# An antibody Fv against ribosomal protein L38E, one side chain at a time

The starting design was an antibody Fv that sat against a helical face of L38E, a protein of the large ribosomal subunit from Ignicoccus. All structures and outcomes described here were predicted by a computer model, and none was measured.

Target sequence: MQSFEELDKRVLSQPNKNVVRCKVTKGAEKSKVKVITSRRMYVIIIPTEKLDEVLNAIKEKTGCENVEIYE

Starting design: VH: EVQLVESGGGLVQPGGSLRLSCAASGYTFDYYSIHWVRQAPGKGLEWIGGISPFYGRTIFSPKFKGRFTISADTSKNTAYLQMNSLRAEDTAVYYCARDNISGAFDYWGQGTLVTVSS VL: DIQMTQSPSSLSASVGDRVTITCRASSSDINLRVHWYQQKPGKAPKLLIYSTSRLQSGVPSRFSGSRSGTDFTLTISSLQPEDFATYYCQQSKSYNSPPTFGQGTKVEIK

Co-folded model of the target and the binder:
Amino acid sequence: MQSFEELDKRVLSQPNKNVVRCKVTKGAEKSKVKVITSRRMYVIIIPTEKLDEVLNAIKEKTGCENVEIYE
Amino acid sequence: EVQLVESGGGLVQPGGSLRLSCAASGYTFDYYSIHWVRQAPGKGLEWIGGISPFYGRTIFSPKFKGRFTISADTSKNTAYLQMNSLRAEDTAVYYCARDNISGAFDYWGQGTLVTVSS
Amino acid sequence: DIQMTQSPSSLSASVGDRVTITCRASSSDINLRVHWYQQKPGKAPKLLIYSTSRLQSGVPSRFSGSRSGTDFTLTISSLQPEDFATYYCQQSKSYNSPPTFGQGTKVEIK
Repeated sequence: MQSFEELDKRVLSQPNKNVVRCKVTKGAEKSKVKVITSRRMYVIIIPTEKLDEVLNAIKEKTGCENVEIYE
Repeated sequence: EVQLVESGGGLVQPGGSLRLSCAASGYTFDYYSIHWVRQAPGKGLEWIGGISPFYGRTIFSPKFKGRFTISADTSKNTAYLQMNSLRAEDTAVYYCARDNISGAFDYWGQGTLVTVSS
Repeated sequence: DIQMTQSPSSLSASVGDRVTITCRASSSDINLRVHWYQQKPGKAPKLLIYSTSRLQSGVPSRFSGSRSGTDFTLTISSLQPEDFATYYCQQSKSYNSPPTFGQGTKVEIK
């Protein structure tokens, strides 16, 4: 999984994905976002300035509020 | 730039109905919830309810459940507030606002005035 | 439902003063977050502080937020002429919890 667009299409927009938790490693310029489902973990790297948008999309499309942010 | 624009306010008689619109632009509409907040003249802010546009899931203040409904049309990037059985105490400026992951309302429209008067 | 009791309801201050506004939450939940808004007459509220202490982009650093127990505080370190306005707190707890606002604090020129 290389982009947020791919994550959105393949995971977030699918009705059968059960997102259990998100883990974020927040960097100054880039952030790593791990989306953990009941079956798999998906990892993307995004510009840190886009992190809030990505986390909002995860909340809105999956209902998952279990987010851990590591700096 | 994120913009929210309310429309549909006006004068309505008690017992009447009115539908307000919140047109959103400058961001991906499905990624954020939209909330309606009102403010009666000289009074504080009062949360009405919100909608998660992707699934259409709503949450309401118990005060308004049953009289007001919230919907969204993702093809038009627009949220709606349907108000029924209007009363004089519903006279207020009605704002729409976008929430963020922190639960804050980071962008607001300019508001639309609803006046309920005989 | 979590109630936010905001105080004072109004205050008078001079340019350069340190101003402190408090919201007390009816819940001691450690995960409770409070956000602060500024509103001028005829305008929509503007977000100043989010997640209790984080400064919104474009907001001057003289604004700050903090928490002590159930008390959440907005501080303006040196009041400026453009800061005369009404201020509101708003709590959030989780995705499906109703947010609530404090009653507002009007800051007036002395």

Binder residues carry the prefix H: or L: for the heavy or light chain, and unprefixed residues belong to the target. Numbering runs sequentially along each chain and follows no antibody scheme.

The heavy chain made most of the contacts. H:Y31 lay across two target helices, with H:Y32 beside it against N56. H:S33 and H:S52 hydrogen-bonded to E60, while H:F54 and H:Y55 leaned on K61. In CDR-H3, H:D99 formed a salt bridge with K59, and H:I101 rested on L55, N56 and K59. From the light chain, L:Y95 reached the target loop holding G63 and E65.

## CDR-H1 and CDR-H2 on the target helices

Step 1 changed F to W at position H:54, and predicted affinity increased. The phenylalanine had rested on target K61, whereas the tryptophan kept that contact and also reached S13. Its larger ring probably covered more of the surface. This became the best design so far.

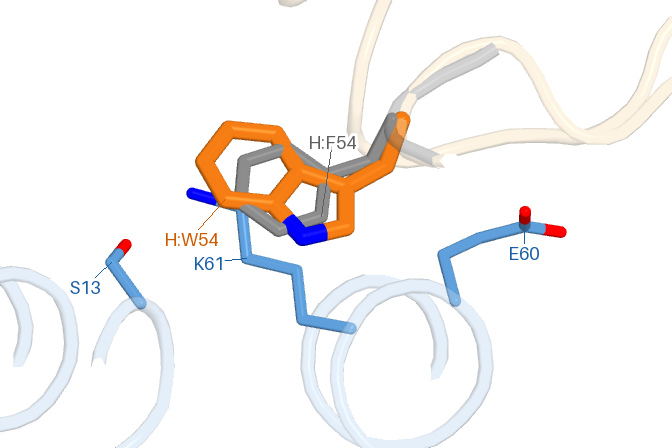
F to W at position H:54, with the old side chain in gray, the new one in orange, and target S13, E60 and K61 in blue. Only one of the repeated predictions is pictured each time, with dashes for its possible hydrogen bonds; a bond that most other predictions lack is treated as absent in the text.

Step 2, Y to N at position H:31, brought a large predicted loss. The tyrosine had nestled against target F4, E53, A57 and K61 and hydrogen-bonded to D8. Asparagine can form hydrogen bonds too, but probably lacked the reach and surface to span this patch. The model could not place the variant reliably, and the tyrosine stayed.

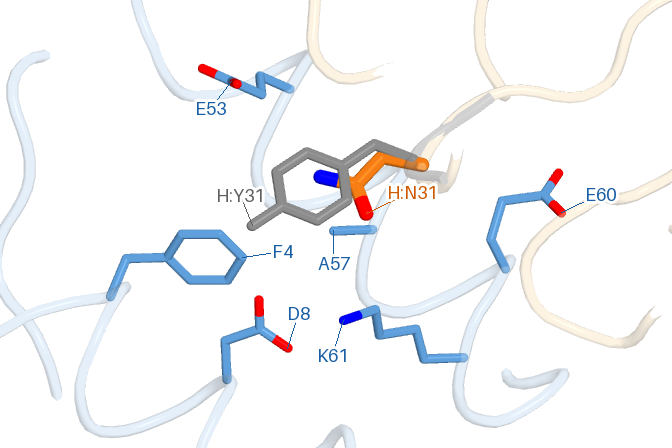
Y to N at position H:31, overlaid on the earlier pose near target F4, D8, E53, A57 and K61.

With S to E at position H:52 in step 3, computed binding went down sharply. The serine had hydrogen-bonded to target E60. No dependable structure emerged for the variant, but a longer, negatively charged side chain would be expected to crowd and repel that glutamate. The mutation was dropped.

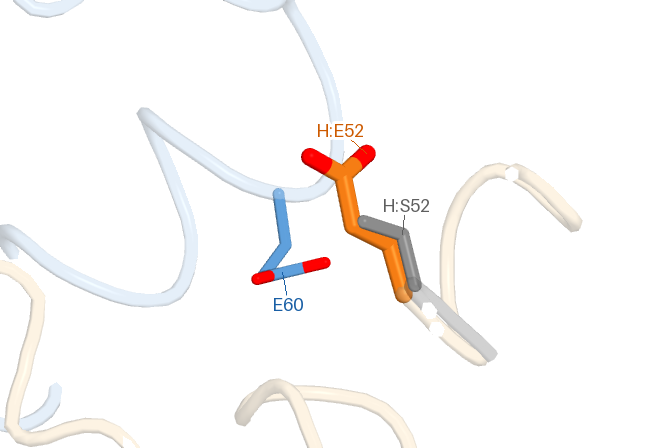
S to E at position H:52, overlaid on the earlier pose beside target E60.

Step 4 tried Y to D at position H:31, which made the design far less likely to bind, by the model. Its placement became uncertain, and it was set aside. Aspartate removed the ring and would have put a negative charge near target D8 and E53. Since neutral asparagine also fared badly, the missing ring was the simpler explanation.

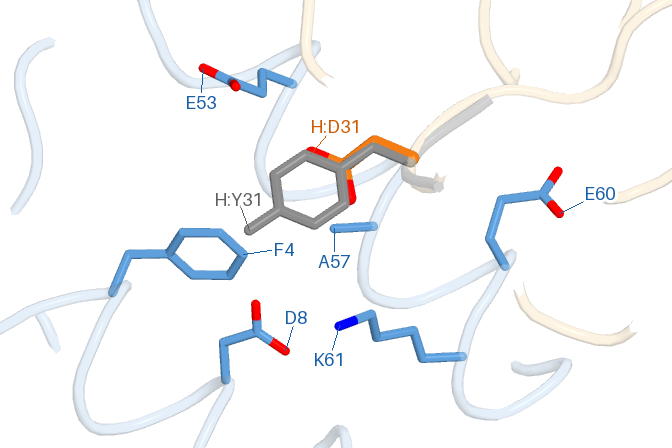
Y to D at position H:31, superimposed on the earlier pose among target F4, D8, E53, A57 and K61.

In step 5, S to H at position H:52 decreased predicted affinity steeply. Histidine could in principle replace the serine's hydrogen bond to target E60, yet the model found no convincing complex. Together with the glutamate result, this suggested that the site had little room for a bigger side chain. Serine was retained.

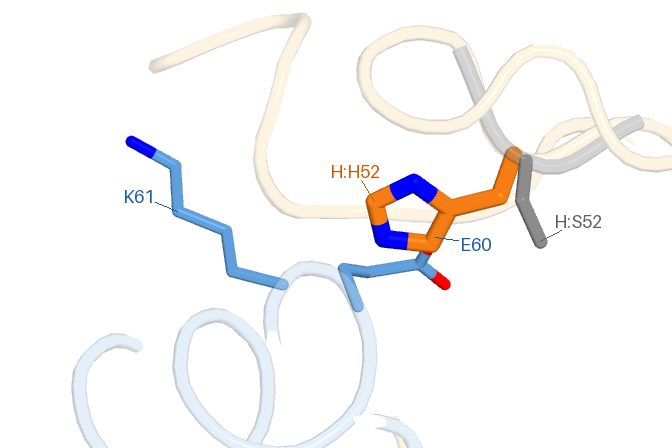
S to H at position H:52, superimposed on the earlier pose next to target E60 and K61.

Step 6 changed Y to T at position H:32, at a large predicted loss. The tyrosine had lain against target N56, which a short, branched threonine may have been unable to cover. The ring might also have supported its own loop, but without a trustworthy structure the two ideas could not be separated. The mutation was discarded.

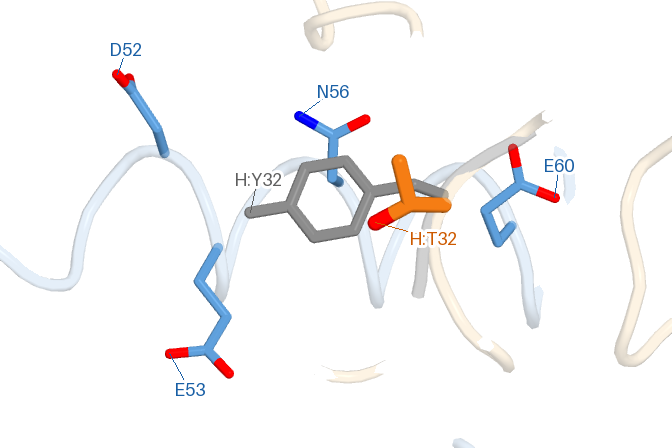
Y to T at position H:32, drawn on the earlier pose with target D52, E53, N56 and E60.

After Y to S at position H:31 in step 7, computed binding fell far below that of the best design so far. The variant had no clear placement and was not kept. Serine offered a hydroxyl, but probably too close to the backbone to reach target D8. Like asparagine and aspartate, it had nothing to replace the broad aromatic surface.

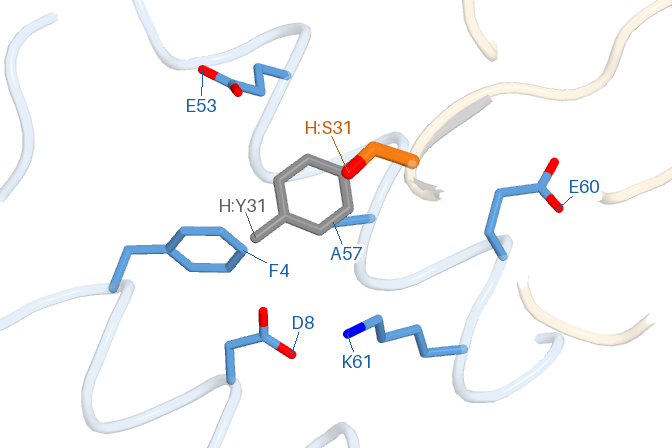
Y to S at position H:31, drawn on the earlier pose with target F4, D8, E53, A57 and K61.

## Around target E65 and E60

Step 8, R to E at position L:33, left the design much less likely to bind, by the model. The arginine had only grazed target E65, and the variant could not be placed with confidence, so contacts did not explain a loss this large. Reversing a charge near an acidic patch may have introduced repulsion, which acts beyond touching distance. The arginine stayed.

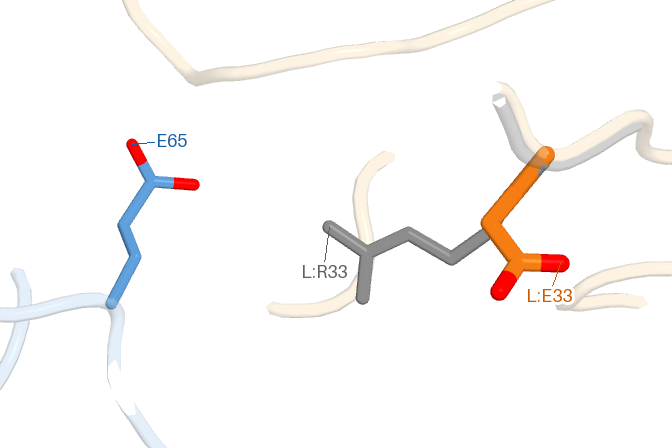
R to E at position L:33, overlaid on the earlier pose near target E65.

Step 9 made the mutation S to L at position H:33, and predicted affinity decreased greatly. The serine had held target E60 through both its backbone and its hydroxyl. Leucine's bulk may have pushed E60 away from that backbone, although the model gave no reliable structure to check. The design was not carried forward.

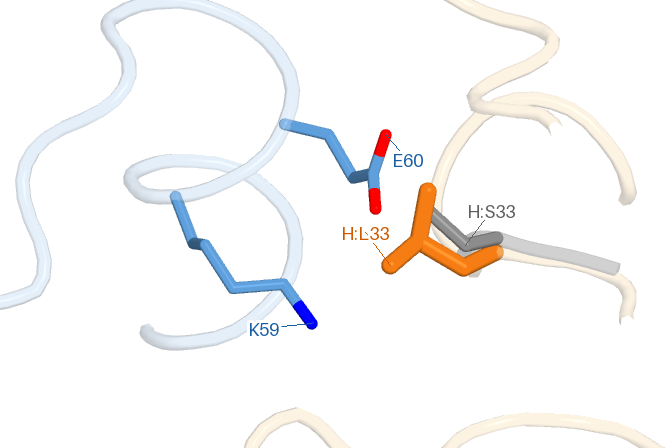
S to L at position H:33, overlaid on the earlier pose beside target K59 and E60.

## CDR-H3, CDR-L3 and the edge of CDR-H1

In step 10, I to S at position H:101 gave a predicted gain. The isoleucine had pressed against target L55, N56 and K59. Serine stayed in contact with L55 and hydrogen-bonded to D52 through both backbone and side chain. On this largely polar stretch of helix, pairing with a carboxylate seemed to be worth more than hydrophobic bulk. H:S101 joined H:W54 in the best design so far.

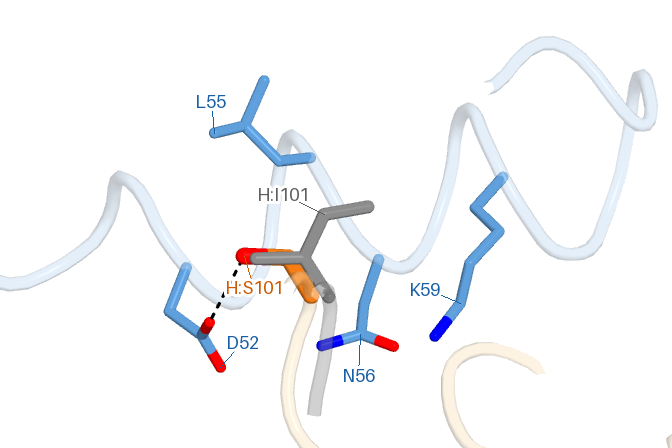
I to S at position H:101, with target D52, L55, N56 and K59.

Step 11 combined D to E at position H:30 with Y to S at position L:95, and computed binding went up. H:D30 had merely brushed target E60. The longer H:E30 lay against K61 and formed a salt bridge with it, though it also came near the like-charged D8.

Meanwhile, L:S95 gave up the tyrosine's packing against target K59, G63 and E65, kept the backbone hydrogen bond to E65, and added a side-chain bond to it. Either mutation, or both, could have produced the gain, and they were carried forward together.

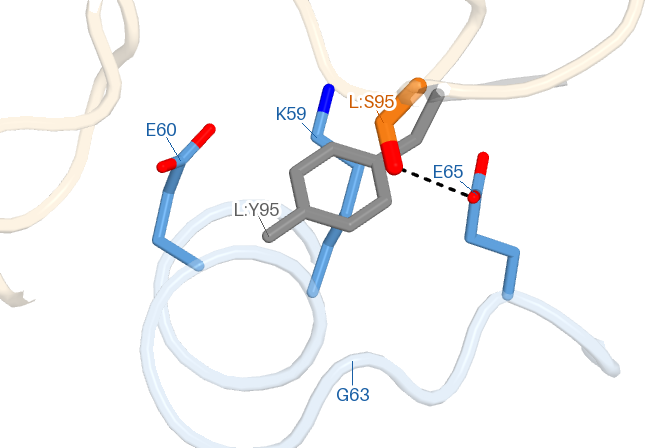
Y to S at position L:95, with target K59, E60, G63 and E65.

Step 12 paired S to D at position H:101 with S to F at position L:94, and the predicted loss was large. H:S101 had been bonded to target D52, which an aspartate would tend to repel. L:S94 had made only glancing contact with E65, and phenylalanine might have crowded that loop. With simultaneous changes and no credible complex, neither could be singled out. Both serines were kept.

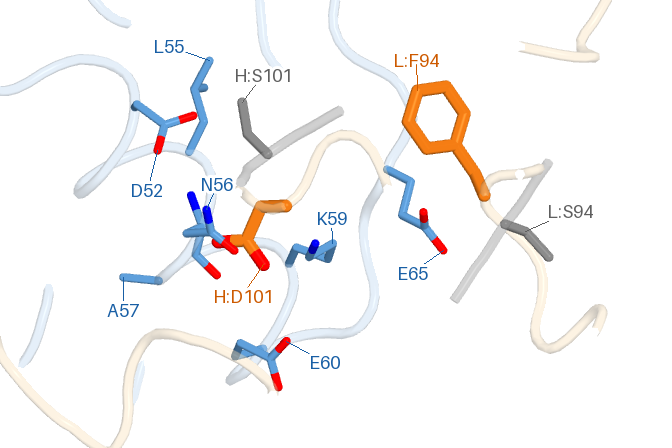
S to D at position H:101 and S to F at position L:94, drawn on the earlier pose with target residues including D52, L55, N56 and E65.

## The heavy-chain loops beside target E60 and K61

Step 13 changed Y to K at position H:55, making the design more likely to bind, by the model. The tyrosine had leaned on target K61 and hydrogen-bonded to its backbone. The lysine only skimmed E60, K61 and T62, and H:E30 lost its packing against K61 as well. The contacts therefore did not explain the gain, though a positive charge near E60 may have helped. H:K55 entered the best design so far.

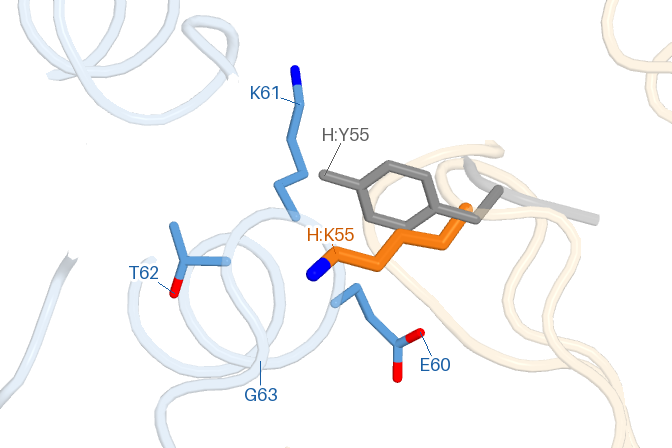
Y to K at position H:55, with target E60, K61, T62 and G63.

In step 14, S to N at position H:33 came with W to K at position H:54, and computed binding dropped heavily. Asparagine may have been too large where serine had bonded to target E60. Lysine removed the ring that had covered S13 and K61, and would have set one positive charge beside another. The model settled on no clear arrangement, so the cause remained open, and neither mutation was kept.

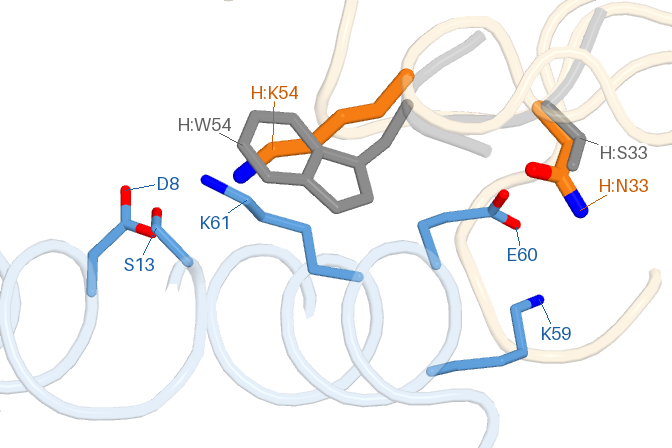
S to N at position H:33 and W to K at position H:54, superimposed on the earlier pose with target D8, S13, K59, E60 and K61.

Step 15 tried S to G at position H:33, and predicted affinity increased. Glycine lost the side-chain hydrogen bond to target E60 but preserved the backbone one. Nearby, H:S52 gained a bond to the E60 backbone, H:D99 gained one to N56, and H:E30 settled against K61 again. Removing the side chain probably let the loops fit more closely, consistent with the losses in the variants carrying leucine or asparagine here. The glycine was adopted.

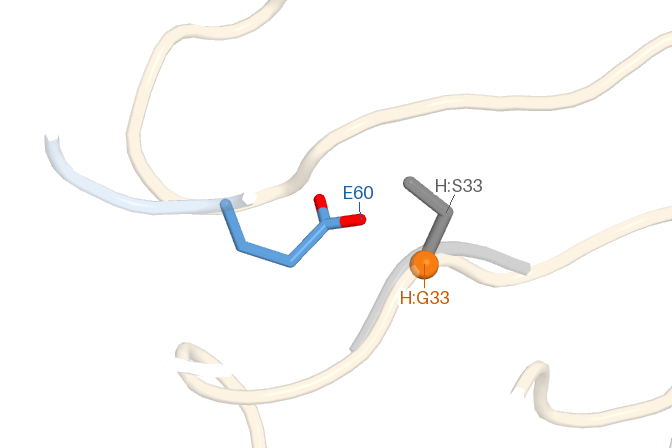
S to G at position H:33, beside target E60.

Step 16, P to S at position H:53, produced a predicted loss. Both residues made only faint contact with target E60, but in the variant H:E30 no longer lay against K61. Proline restricts the backbone and may have helped hold the neighbouring loops in place. It was retained.

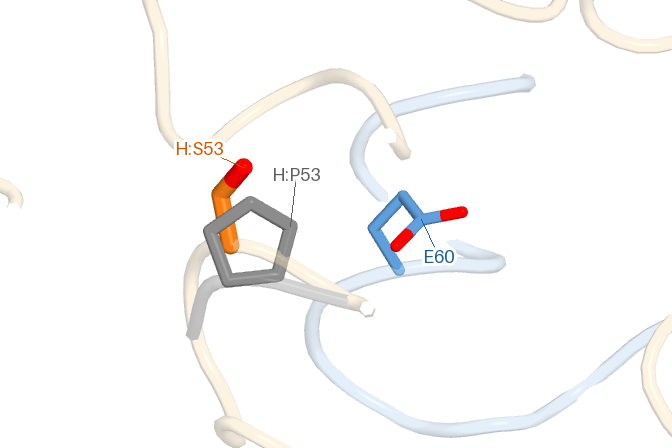
P to S at position H:53, near target E60.

## The interface as a whole

The best design overall came from step 15 and was far more likely to bind than the starting design, by the model, with a confidently predicted interface. It carried the new residues H:E30, H:G33, H:W54, H:K55, H:S101 and L:S95.

Final design: VH: EVQLVESGGGLVQPGGSLRLSCAASGYTFEYYGIHWVRQAPGKGLEWIGGISPWKGRTIFSPKFKGRFTISADTSKNTAYLQMNSLRAEDTAVYYCARDNSSGAFDYWGQGTLVTVSS VL: DIQMTQSPSSLSASVGDRVTITCRASSSDINLRVHWYQQKPGKAPKLLIYSTSRLQSGVPSRFSGSRSGTDFTLTISSLQPEDFATYYCQQSKSSNSPPTFGQGTKVEIK

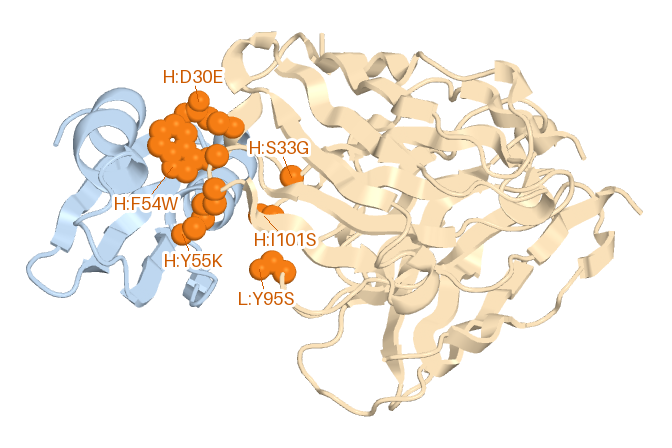
The whole final complex, with the target in pale blue, the binder in pale orange, and side chains that differ from the start as orange spheres.

The predictions favored aromatic rings against the target helices: tyrosine at H:31 across F4, D8, E53, A57 and K61, tyrosine at H:32 on E53 and N56, and tryptophan at H:54 on S13 and K61. At several of the target's acidic side chains, they favored small residues that could hydrogen-bond at close range, namely glycine at H:33 and serine at H:52 for E60, and serine at H:101 for D52.

Salt bridges from H:D99 to K59 and from H:E30 to K61, along with the bonds from L:S95 to E65, also featured in the modelled interface. However, H:D99 was never varied, and the other two mutations were tested only together. Arginine at L:33, lysine at H:55 and proline at H:53 were preferred despite making little direct contact.

The changes to avoid, by the same predictions, were small polar replacements for the CDR-H1 tyrosines and added bulk at H:33 or H:52. New negative charges facing target E60, E65 and possibly D52 also looked unfavorable, although the one near D8 at H:30 was tolerated, perhaps because it had K61 as a partner.